# Refining a minibinder one trial at a time

The target is methylated-DNA-[protein]-cysteine S-methyltransferase DNA binding domain-containing protein.

Target sequence: MAGYLISFPIPYFSNILKFVVYHESYIGEPTLTAPFTPSEIWYLLSRIPEGSVVTYGQLANMAGAPGYARVVGNILKQLPAGTDLPWHRVINGKGQISFPEGSSRYHLQILRLEQEGVVISSGKINLKNHQWHGE

Starting binder: EILIRLSPDPKARAREVRRLVQRFIEEGLEFLDFMEEQLRKGTGLYTAEDIRRARRENDRQVRRLMRILRELEREARQ

The two are predicted to dock like this:
Amino acid sequence: MAGYLISFPIPYFSNILKFVVYHESYIGEPTLTAPFTPSEIWYLLSRIPEGSVVTYGQLANMAGAPGYARVVGNILKQLPAGTDLPWHRVINGKGQISFPEGSSRYHLQILRLEQEGVVISSGKINLKNHQWHGE
Amino acid sequence: EILIRLSPDPKARAREVRRLVQRFIEEGLEFLDFMEEQLRKGTGLYTAEDIRRARRENDRQVRRLMRILRELEREARQ
């Protein structure tokens, strides 16, 4: 028997038919003080090209609200896990992944960004190489 | 746990495990969202403590799987 066998955990609660409540369980409450809606952030998020990243502050600026990076972060944290919106393309102003190191979302963001050709070293991305500046 | 037979080709097995790990993480997060939804709806199916325990266990398994994947990826570059 070759040494190519691996013990793989069965996904926690794996046999629940595809989680179809995706849109209905979707959103938590946004901050009432923000000058933009979650929908505006969702739209901007959808525009980020594959292989590119933006910062939370950059998204806030694009939404017309400099200084609201924290609110953007909260909106993104409330997206359902099955979303098609590319939250993984958003990082902090230091070029780092914001989720706690070792969390499932931290690792998922790394895997998705690497699949898109983004180079990540110790949770950090070189913004000069990958930052999208677009409109 | 299940046993999975991997390709003898180092690059192929790293790609295979990468896909499996990514899928495991996605399904785990989707199920945790489902548990949270049940708590919010008041169905009584899960407590907040059930969800915290499931998240900790899921995170622990994800960390183990990532270590395995990175080892396979390192071997594939040789």
């Amino acid at each position: 028997m070759a040494g190519y066998l691996i013990s793989f955990p069965i996904p926690y609660f794996s046999n629940i038919l595809k989680f179809v409540v995706y849109h209905e369980s979707y959103i938590g409450e946004p901050t009432l003080t923000a000058p933009f809606t979650p929908s505006e952030i969702w739209y901007l998020l959808s525009r980020i090209p594959e292989g590119s990243v933006v910062t939370y502050g950059q998204l806030a600026n694009m939404a017309g609200a400099p200084g609201y990076a924290r609110v953007v972060g909260n909106i993104l944290k409330q997206l359902p896990a099955g979303t098609d919106l590319p939250w993984h393309r958003v990082i902090n102003g230091k070029g780092q992944i914001s989720f706690p190191e070792g969390s499932s979302r931290y690792h998922l963001q790394i895997l998705r960004l690497e699949q898109e050709g983004v180079v990540i070293s110790s949770g950090k991305i070189n913004l000069k190489n990958h930052q999208w500046h677009g409109e | 746990e299940i046993l999975i037979r991997l390709s003898p080709d180092p690059k192929a097995r790293a790609r295979e495990v990468r896909r499996l790990v990514q899928r495991f993480i996605e399904e785990g997060l989707e199920f945790l969202d489902f548990m949270e939804e049940q708590l919010r709806k008041g169905t009584g199916l899960y407590t907040a403590e059930d969800i915290r325990r499931a998240r900790r266990e899921n995170d622990r398994q994800v960390r183990r799987l990532m270590r395995i994947l990175r080892e396979l990826e390192r071997e594939a570059r040789q």

Every structure and change in binding described here is a computed prediction, not a measurement.

## Trial 1

The starting binder, the first working design, receives p.Glu1Lys/p.Arg5Ser. Its N-terminal Glu1 hydrogen-bonds to target Ser7, and Arg5, in its strand, rests on target Leu5.

The pair is predicted to weaken binding and is dropped. The variant cannot be placed reliably on the target, so contacts cannot explain the result.

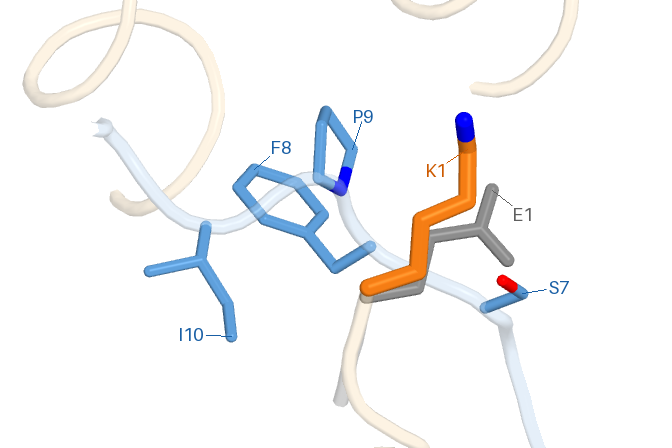
Binder p.Glu1Lys, with the old side chain gray, the new one orange, and target Ser7, Phe8, Pro9 and Ile10 blue. Dashes in these pictures mark polar contacts in a single prediction; the description keeps to bonds found in a majority of the models.

## Trial 2

The swaps are p.Ile4Val/p.Leu20Lys/p.Glu37Asp. Binder Ile4 pairs through its backbone with target Ile6 and touches target Phe8. In the binder's first helix, Leu20 also meets that ring, while Glu37 has no stable contact.

The combination is computed to be favorable and becomes the working design. Binder Val4 and Lys20 preserve the old contacts, Asp37 grazes target Tyr22, and binder Phe24 leaves target Phe8. Valine suits strands, and lysine's hydrocarbon stem can probably stand in for leucine, but no single swap can be credited.

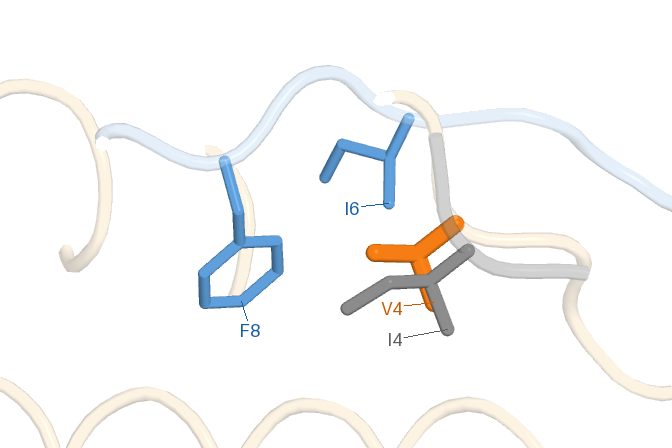
Binder p.Ile4Val beside target Ile6 and Phe8.

## Trial 3

In the binder's second helix, p.Asp59Ser replaces an aspartate that touches target Ser103 and hydrogen-bonds to the backbone and side chain of target Ser104.

The swap is predicted to weaken binding, so aspartate stays. Binder Ser59 holds no lasting contact, and its neighbors Val62 and Arg63 lose target Ser104 and Gly102, respectively. Contacts gained elsewhere do not compensate. The carboxylate probably anchors the start of this target helix in a way the shorter, neutral serine cannot.

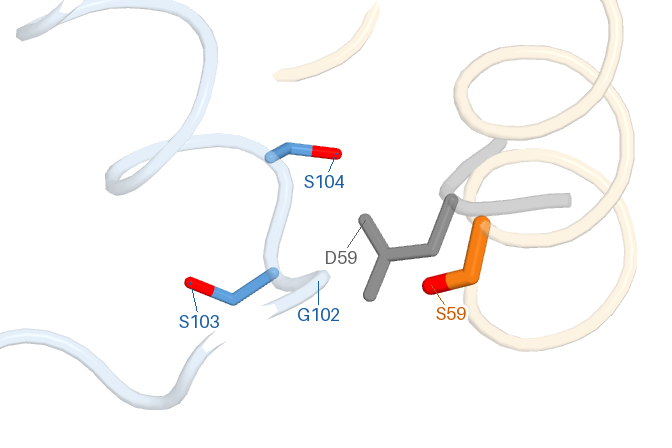
Binder p.Asp59Ser with target Gly102, Ser103 and Ser104.

## Trial 4

This trial applies p.Glu1Ile/p.Glu26Val/p.Phe31Leu. Binder Glu1 contacts target Ser7 through Pro9. In the first helix, binder Glu26 lies against target Leu108 and forms a salt bridge with target Arg112, while binder Phe31 meets target Tyr12 and Phe13.

Predicted binding is essentially unchanged, and the swaps are set aside. Binder Ile1 touches target Ser7, and binder Leu31 meets target Phe13 and Leu17. Binder Val26 loses the salt bridge but keeps target Leu108, suggesting that the charge is dispensable, unless other changes offset its loss.

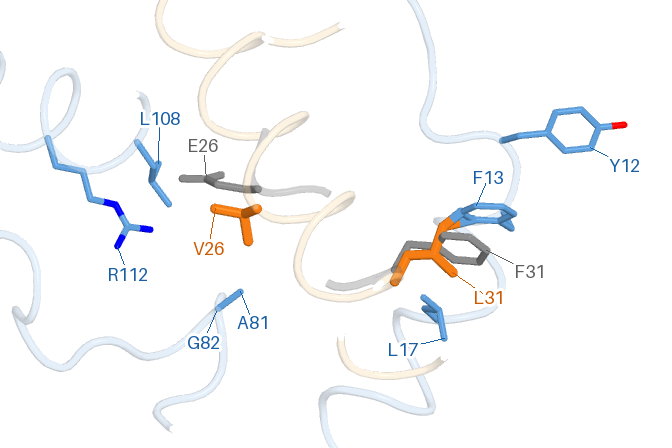
Binder p.Glu26Val/p.Phe31Leu with target residues including Tyr12, Phe13, Leu17, Leu108 and Arg112.

## Trial 5

Next comes p.Ile2Leu/p.Met66Arg. In the strand, binder Ile2 pairs with the backbone of target Phe8 and touches target Ile10. In the second helix, binder Met66 rests on target His107 and Leu111.

The pair is computed to be strongly unfavorable and is discarded. No trustworthy model of the complex emerges. A charge beside target Leu111 could be costly, as could altered branching in the strand, but both are conjecture.

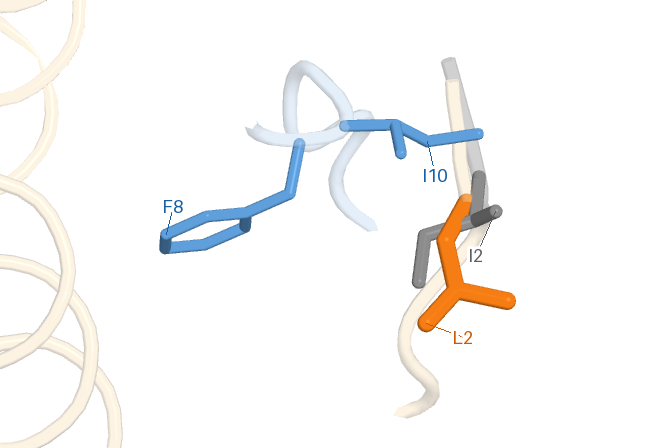
Binder p.Ile2Leu, overlaid on the earlier design's pose, near target Phe8 and Ile10.

## Trial 6

The swaps p.Val4Trp/p.Phe24Val/p.Asn58Tyr span the strand and both helices. Binder Val4 pairs with target Ile6 and touches target Phe8, binder Phe24 covers target Pro9 and Pro11, and binder Asn58 hydrogen-bonds to target Ser104.

Together they are predicted to weaken binding greatly, and none is kept. The binder shifts: its Trp4 now pairs with target Tyr4, and its Val24 and Tyr58 both meet target Phe8. The bulky indole may push the strand out of register, although the other swaps could contribute.

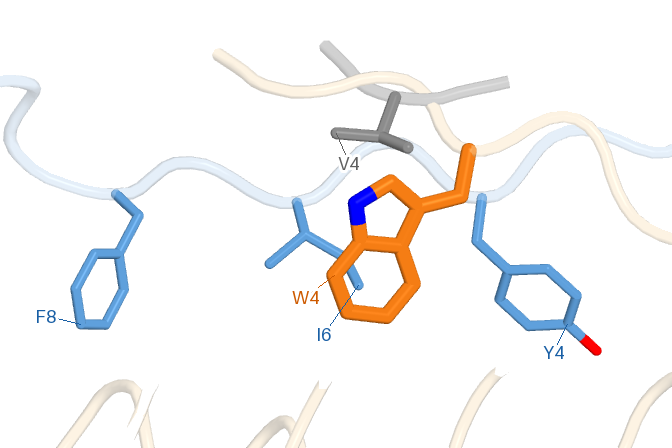
Binder p.Val4Trp alongside target Tyr4, Ile6 and Phe8.

## Trial 7

On its own, p.Phe31Arg replaces the binder ring that lies against target Tyr12 and Phe13.

The swap is predicted to strengthen binding and joins the working design. Binder Arg31 contacts target Pro11 and Phe13, while binder Glu27 loses the latter. Arginine may suit this patch because its long stem can lie along rings while its charged tip stays in water.

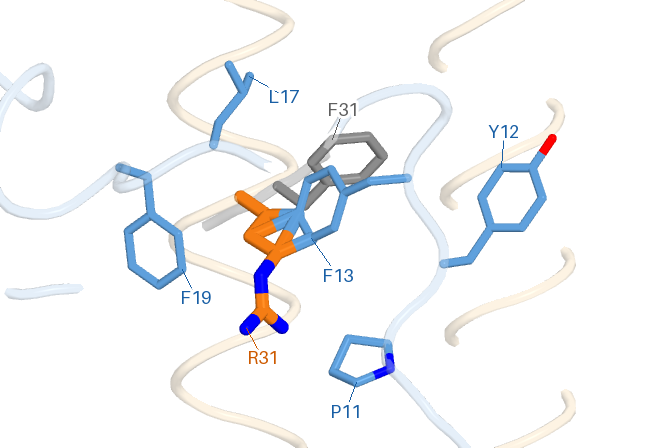
Binder p.Phe31Arg among target Pro11, Tyr12, Phe13, Leu17 and Phe19.

## Trial 8

The swap p.Glu27Asp shortens a side chain in the binder's first helix that only brushes target Phe19.

It is computed to be neutral, and glutamate is retained. Binder Asp27 makes no persistent contact, so that light touch probably contributes little.

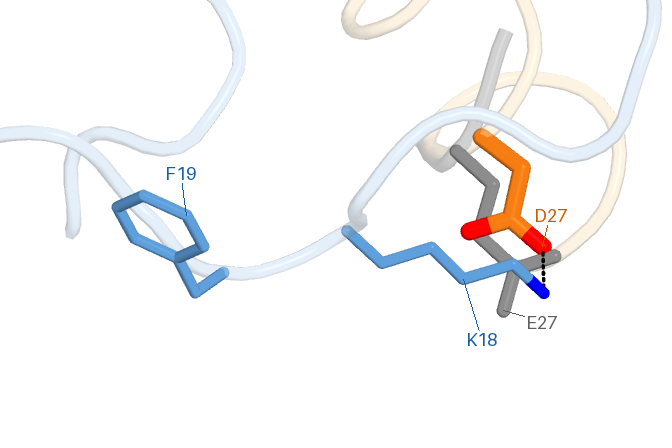
Binder p.Glu27Asp near target Lys18 and Phe19.

## Trial 9

With p.Arg40Ala/p.Leu45Phe, the changes fall in the binder's first helix and the following loop. Neither original residue consistently touches the target.

The pair is computed to be unfavorable and is left behind. Neither replacement engages the target, although binder Ala54 gains target Phe13 and binder Arg63 hydrogen-bonds to target Gly102. These contacts do not explain the decline.

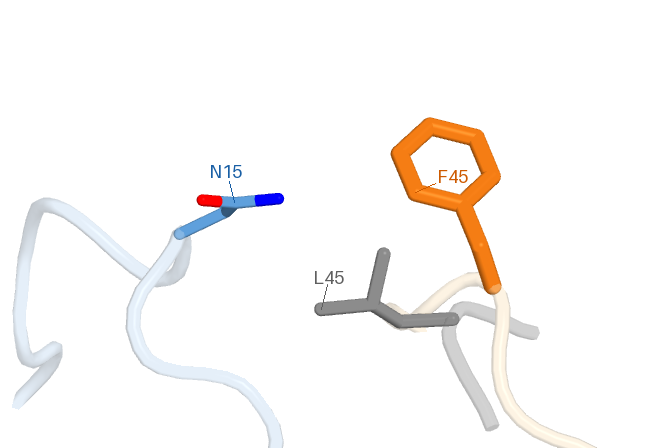
Binder p.Leu45Phe with target Asn15.

## Trial 10

The swaps are p.Glu1Ser/p.Asn58Gln. Binder Glu1 hydrogen-bonds to target Ser7 and touches target Phe8, while binder Asn58 hydrogen-bonds to target Ser104.

The pair is predicted to strengthen binding, and both are carried forward. Binder Ser1 keeps its hydrogen bond, Gln58 only skims target Ser104, and binder Arg63 gains a hydrogen bond to the backbone of target Gly102. The second helix may settle better, though the two swaps' effects cannot be separated.

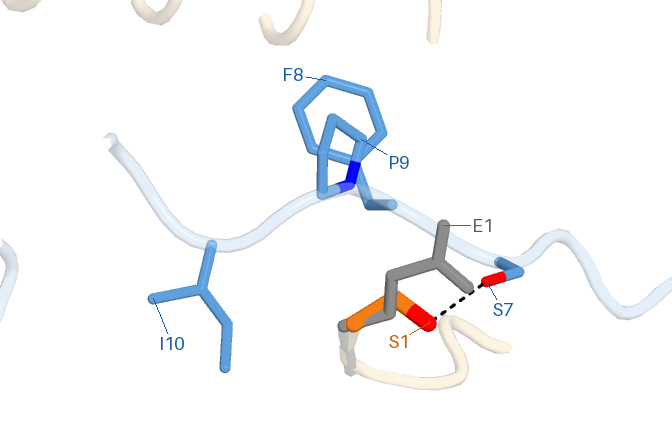
Binder p.Glu1Ser beside target Ser7, Phe8, Pro9 and Ile10.

## Trial 11

Both swaps in p.Gln58Phe/p.Arg64Leu lie in the second helix. Binder Gln58 lightly touches target Ser104, and binder Arg64 hydrogen-bonds to the backbone of target Ser7.

The result is computed to be highly unfavorable, so the working design stands. Binder Leu64, whose side chain cannot hydrogen-bond, loses contact. Binder Phe58 lies against target Ser104, whose backbone bond to binder Asp59 disappears. Either lost polar anchor could account for the result.

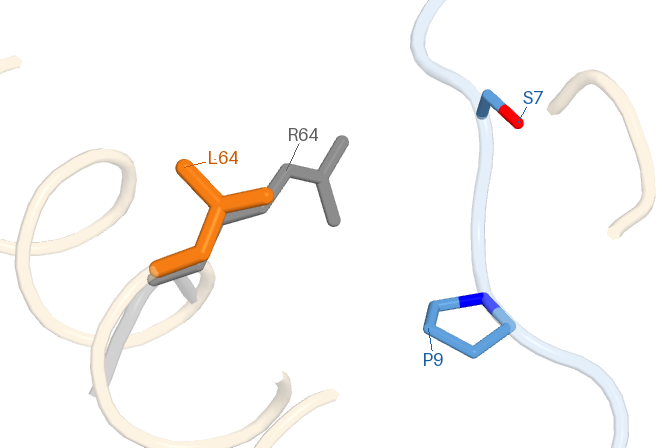
Binder p.Arg64Leu with target Ser7 and Pro9.

## Trial 12

This trial combines p.Asp33Asn/p.Tyr46Phe/p.Leu65Phe. Binder Asp33, in the first helix, hydrogen-bonds to the backbone of target Ala81. The binder's loop residue Tyr46 has no regular target partner, and its second-helix Leu65 sits against target Phe8 and Pro9.

The set is predicted to weaken binding and is rejected. None of the new residues holds a contact, and binder Val21, Arg64 and Ile68 lose theirs with the target strand. Binder Phe65 may be too bulky here, though the lost bond to target Ala81 could also matter.

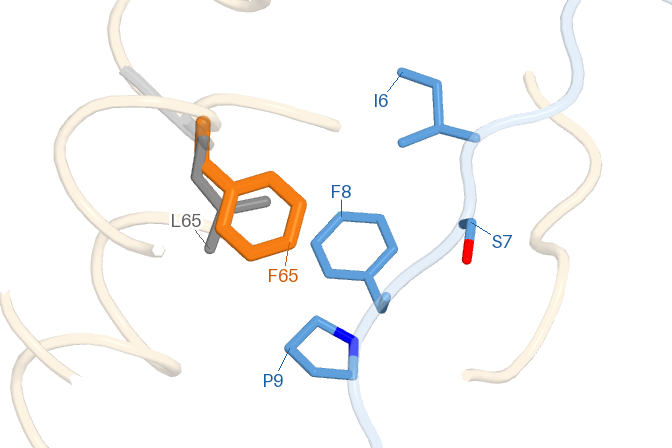
Binder p.Leu65Phe near target Ile6, Ser7, Phe8 and Pro9.

## Trial 13

The swaps are p.Ile25Phe/p.Phe34Tyr/p.Leu69Ile, all helical. Binder Ile25 nestles against target Ser104, His107 and Leu108. Binder Phe34 and Leu69 graze target Val21 and Leu111, respectively.

They are predicted to weaken binding sharply and are dropped. Binder Phe25 trades target Ser104 for Leu111, which binder Ile69 also contacts, and binder Tyr34 disengages. Binder Asp59 loses its hydrogen bonds, perhaps because the ring at position 25 wedges the helices apart.

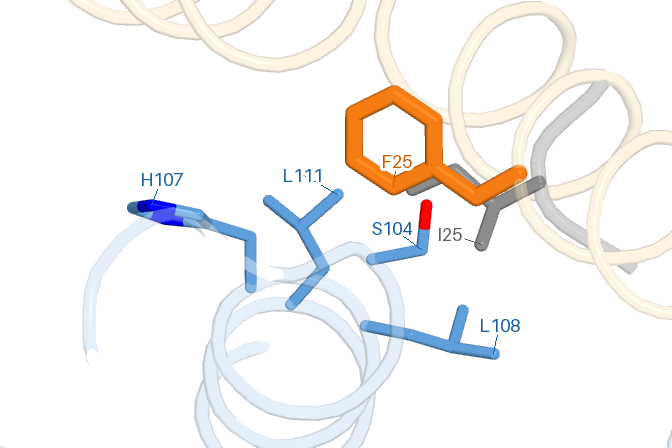
Binder p.Ile25Phe with target Ser104, His107, Leu108 and Leu111.

## Trial 14

Along the first helix, p.Arg13Val/p.Gln22Asp/p.Glu30Lys alters the charge at each position. Binder Arg13 touches target Tyr4, binder Gln22 meets target Leu108, and binder Glu30 lies on target Ala81 and Gly82.

The combination is computed to be very unfavorable and is not adopted. Its placement on the target is too uncertain to reveal new contacts or a cause.

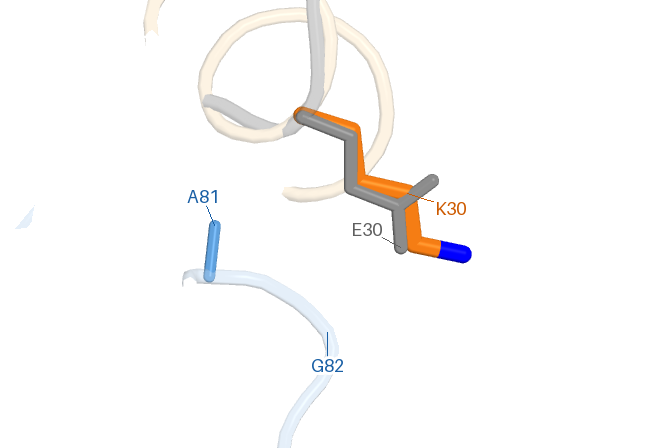
Binder p.Glu30Lys, superimposed on the earlier design's pose, beside target Ala81 and Gly82.

## Trial 15

The working design receives p.Phe24Ile/p.Ile25Leu/p.Arg64Thr. Binder Phe24 touches target Pro9, binder Ile25 meets target Ser104, His107 and Leu108, and binder Arg64 bonds to the backbone of target Ser7.

The swaps are predicted to weaken binding greatly and are discarded. Binder Ile24 reaches target Phe8 and Pro9, and binder Leu25 keeps the same partners, but Thr64 makes no lasting contact. Binder Val21, Val62 and Arg63 also lose interactions. As in trial 11, removing binder Arg64 is a plausible cause, though neither trial isolates it.

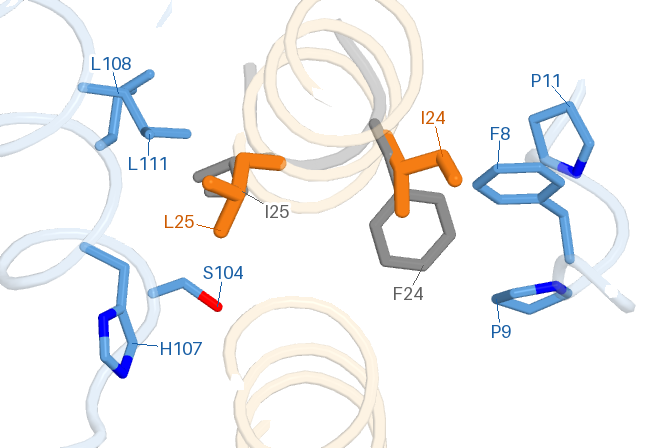
Binder p.Phe24Ile/p.Ile25Leu with target residues including Phe8, Pro9, Ser104, His107 and Leu108.

## Trial 16

The swap p.Glu26Asp removes a methylene from the binder side chain that rests on target Leu108 and pairs with target Arg112.

It is computed to be strongly unfavorable, so glutamate stays. Binder Asp26 keeps the salt bridge but loses target Leu108, and new contacts from binder Gln22 to target Leu111 and Gln115 do not compensate. Valine in trial 4 keeps the packing without the bridge, in a variant with no predicted penalty. Nonpolar contact therefore seems more important here than charge.

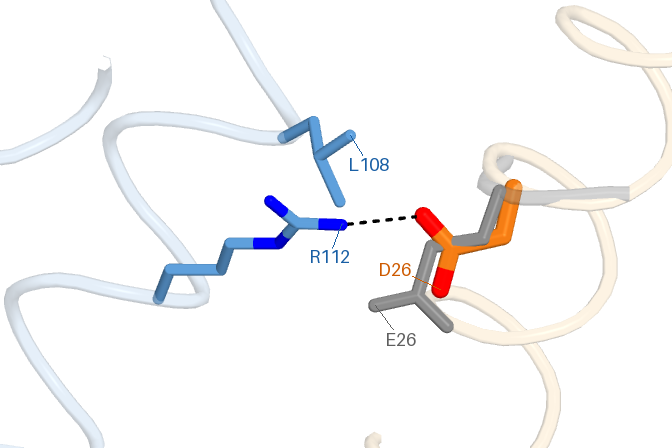
Binder p.Glu26Asp with target Leu108 and Arg112.

## Trial 17

In the strand, p.Leu6Ile changes a binder residue that pairs with the backbone of target Tyr4 and leans on target Tyr4 and Ile6.

Predicted binding stays about the same, and leucine remains. The isoleucine reproduces those contacts, suggesting that either branching pattern fits.

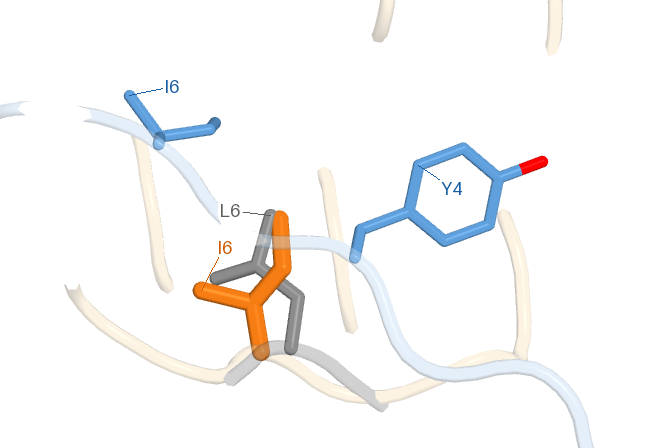
Binder p.Leu6Ile beside target Tyr4 and Ile6.

## Trial 18

The pair p.Leu6Met/p.Arg53Tyr replaces the same binder leucine, which touches target Tyr4 and Ile6, and a second-helix arginine with no stable target contact.

The change is computed to be roughly neutral and is not kept. Neither new residue holds the target, and even the backbone pairing at binder position 6 lapses. This end of the strand may contribute little.

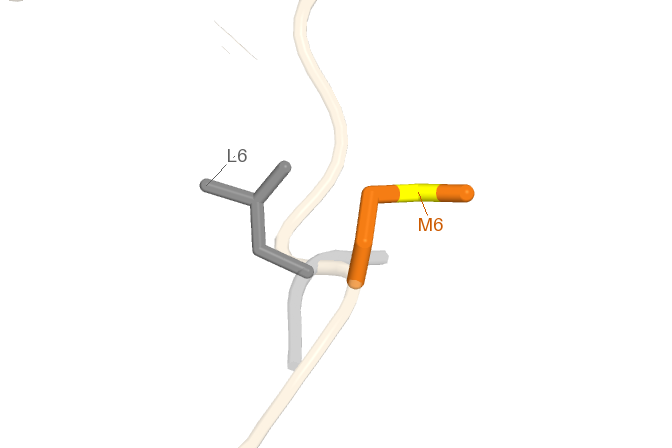
Binder p.Leu6Met, with the old binder overlaid on the new pose and no target residue near enough to draw.

## The resulting design

The best design emerges from trial 10 and carries p.Glu1Ser/p.Ile4Val/p.Leu20Lys/p.Phe31Arg/p.Glu37Asp/p.Asn58Gln. It is predicted to bind far better than the starting binder, with a confidently modelled interface.

Final sequence: SILVRLSPDPKARAREVRRKVQRFIEEGLERLDFMEDQLRKGTGLYTAEDIRRARREQDRQVRRLMRILRELEREARQ

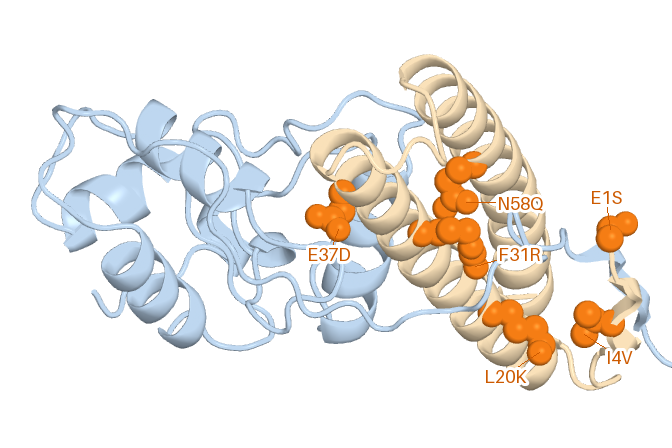
The whole final complex, with the target pale blue, the binder pale orange and side chains that differ from the start as orange spheres.

## What this target wants from a binder

The predictions favor a binder strand whose positions 2 and 4 pair with target Phe8 and Ile6, carrying compact branched residues such as isoleucine and valine. Binder position 6 is more tolerant. The binder's helices cover the same target strand with nonpolar Val21, Phe24 and Leu65, while Arg64 supplies a long hydrogen-bond donor to the backbone of target Ser7.

At the target helix, the models favor binder Asp59 for hydrogen bonding to target Ser104, and a side chain at binder position 26 with enough hydrocarbon to reach target Leu108. Near target Pro11, they prefer arginine to phenylalanine at binder position 31. These three preferences rest on single swaps and are the best supported.

Combined swaps suggest, less firmly, avoiding aromatic rings at binder positions 4, 25, 58 and 65, a charge in place of binder Met66, and the loss of binder Arg64. Even a conservative swap deserves caution if it preserves a salt bridge at the expense of packing.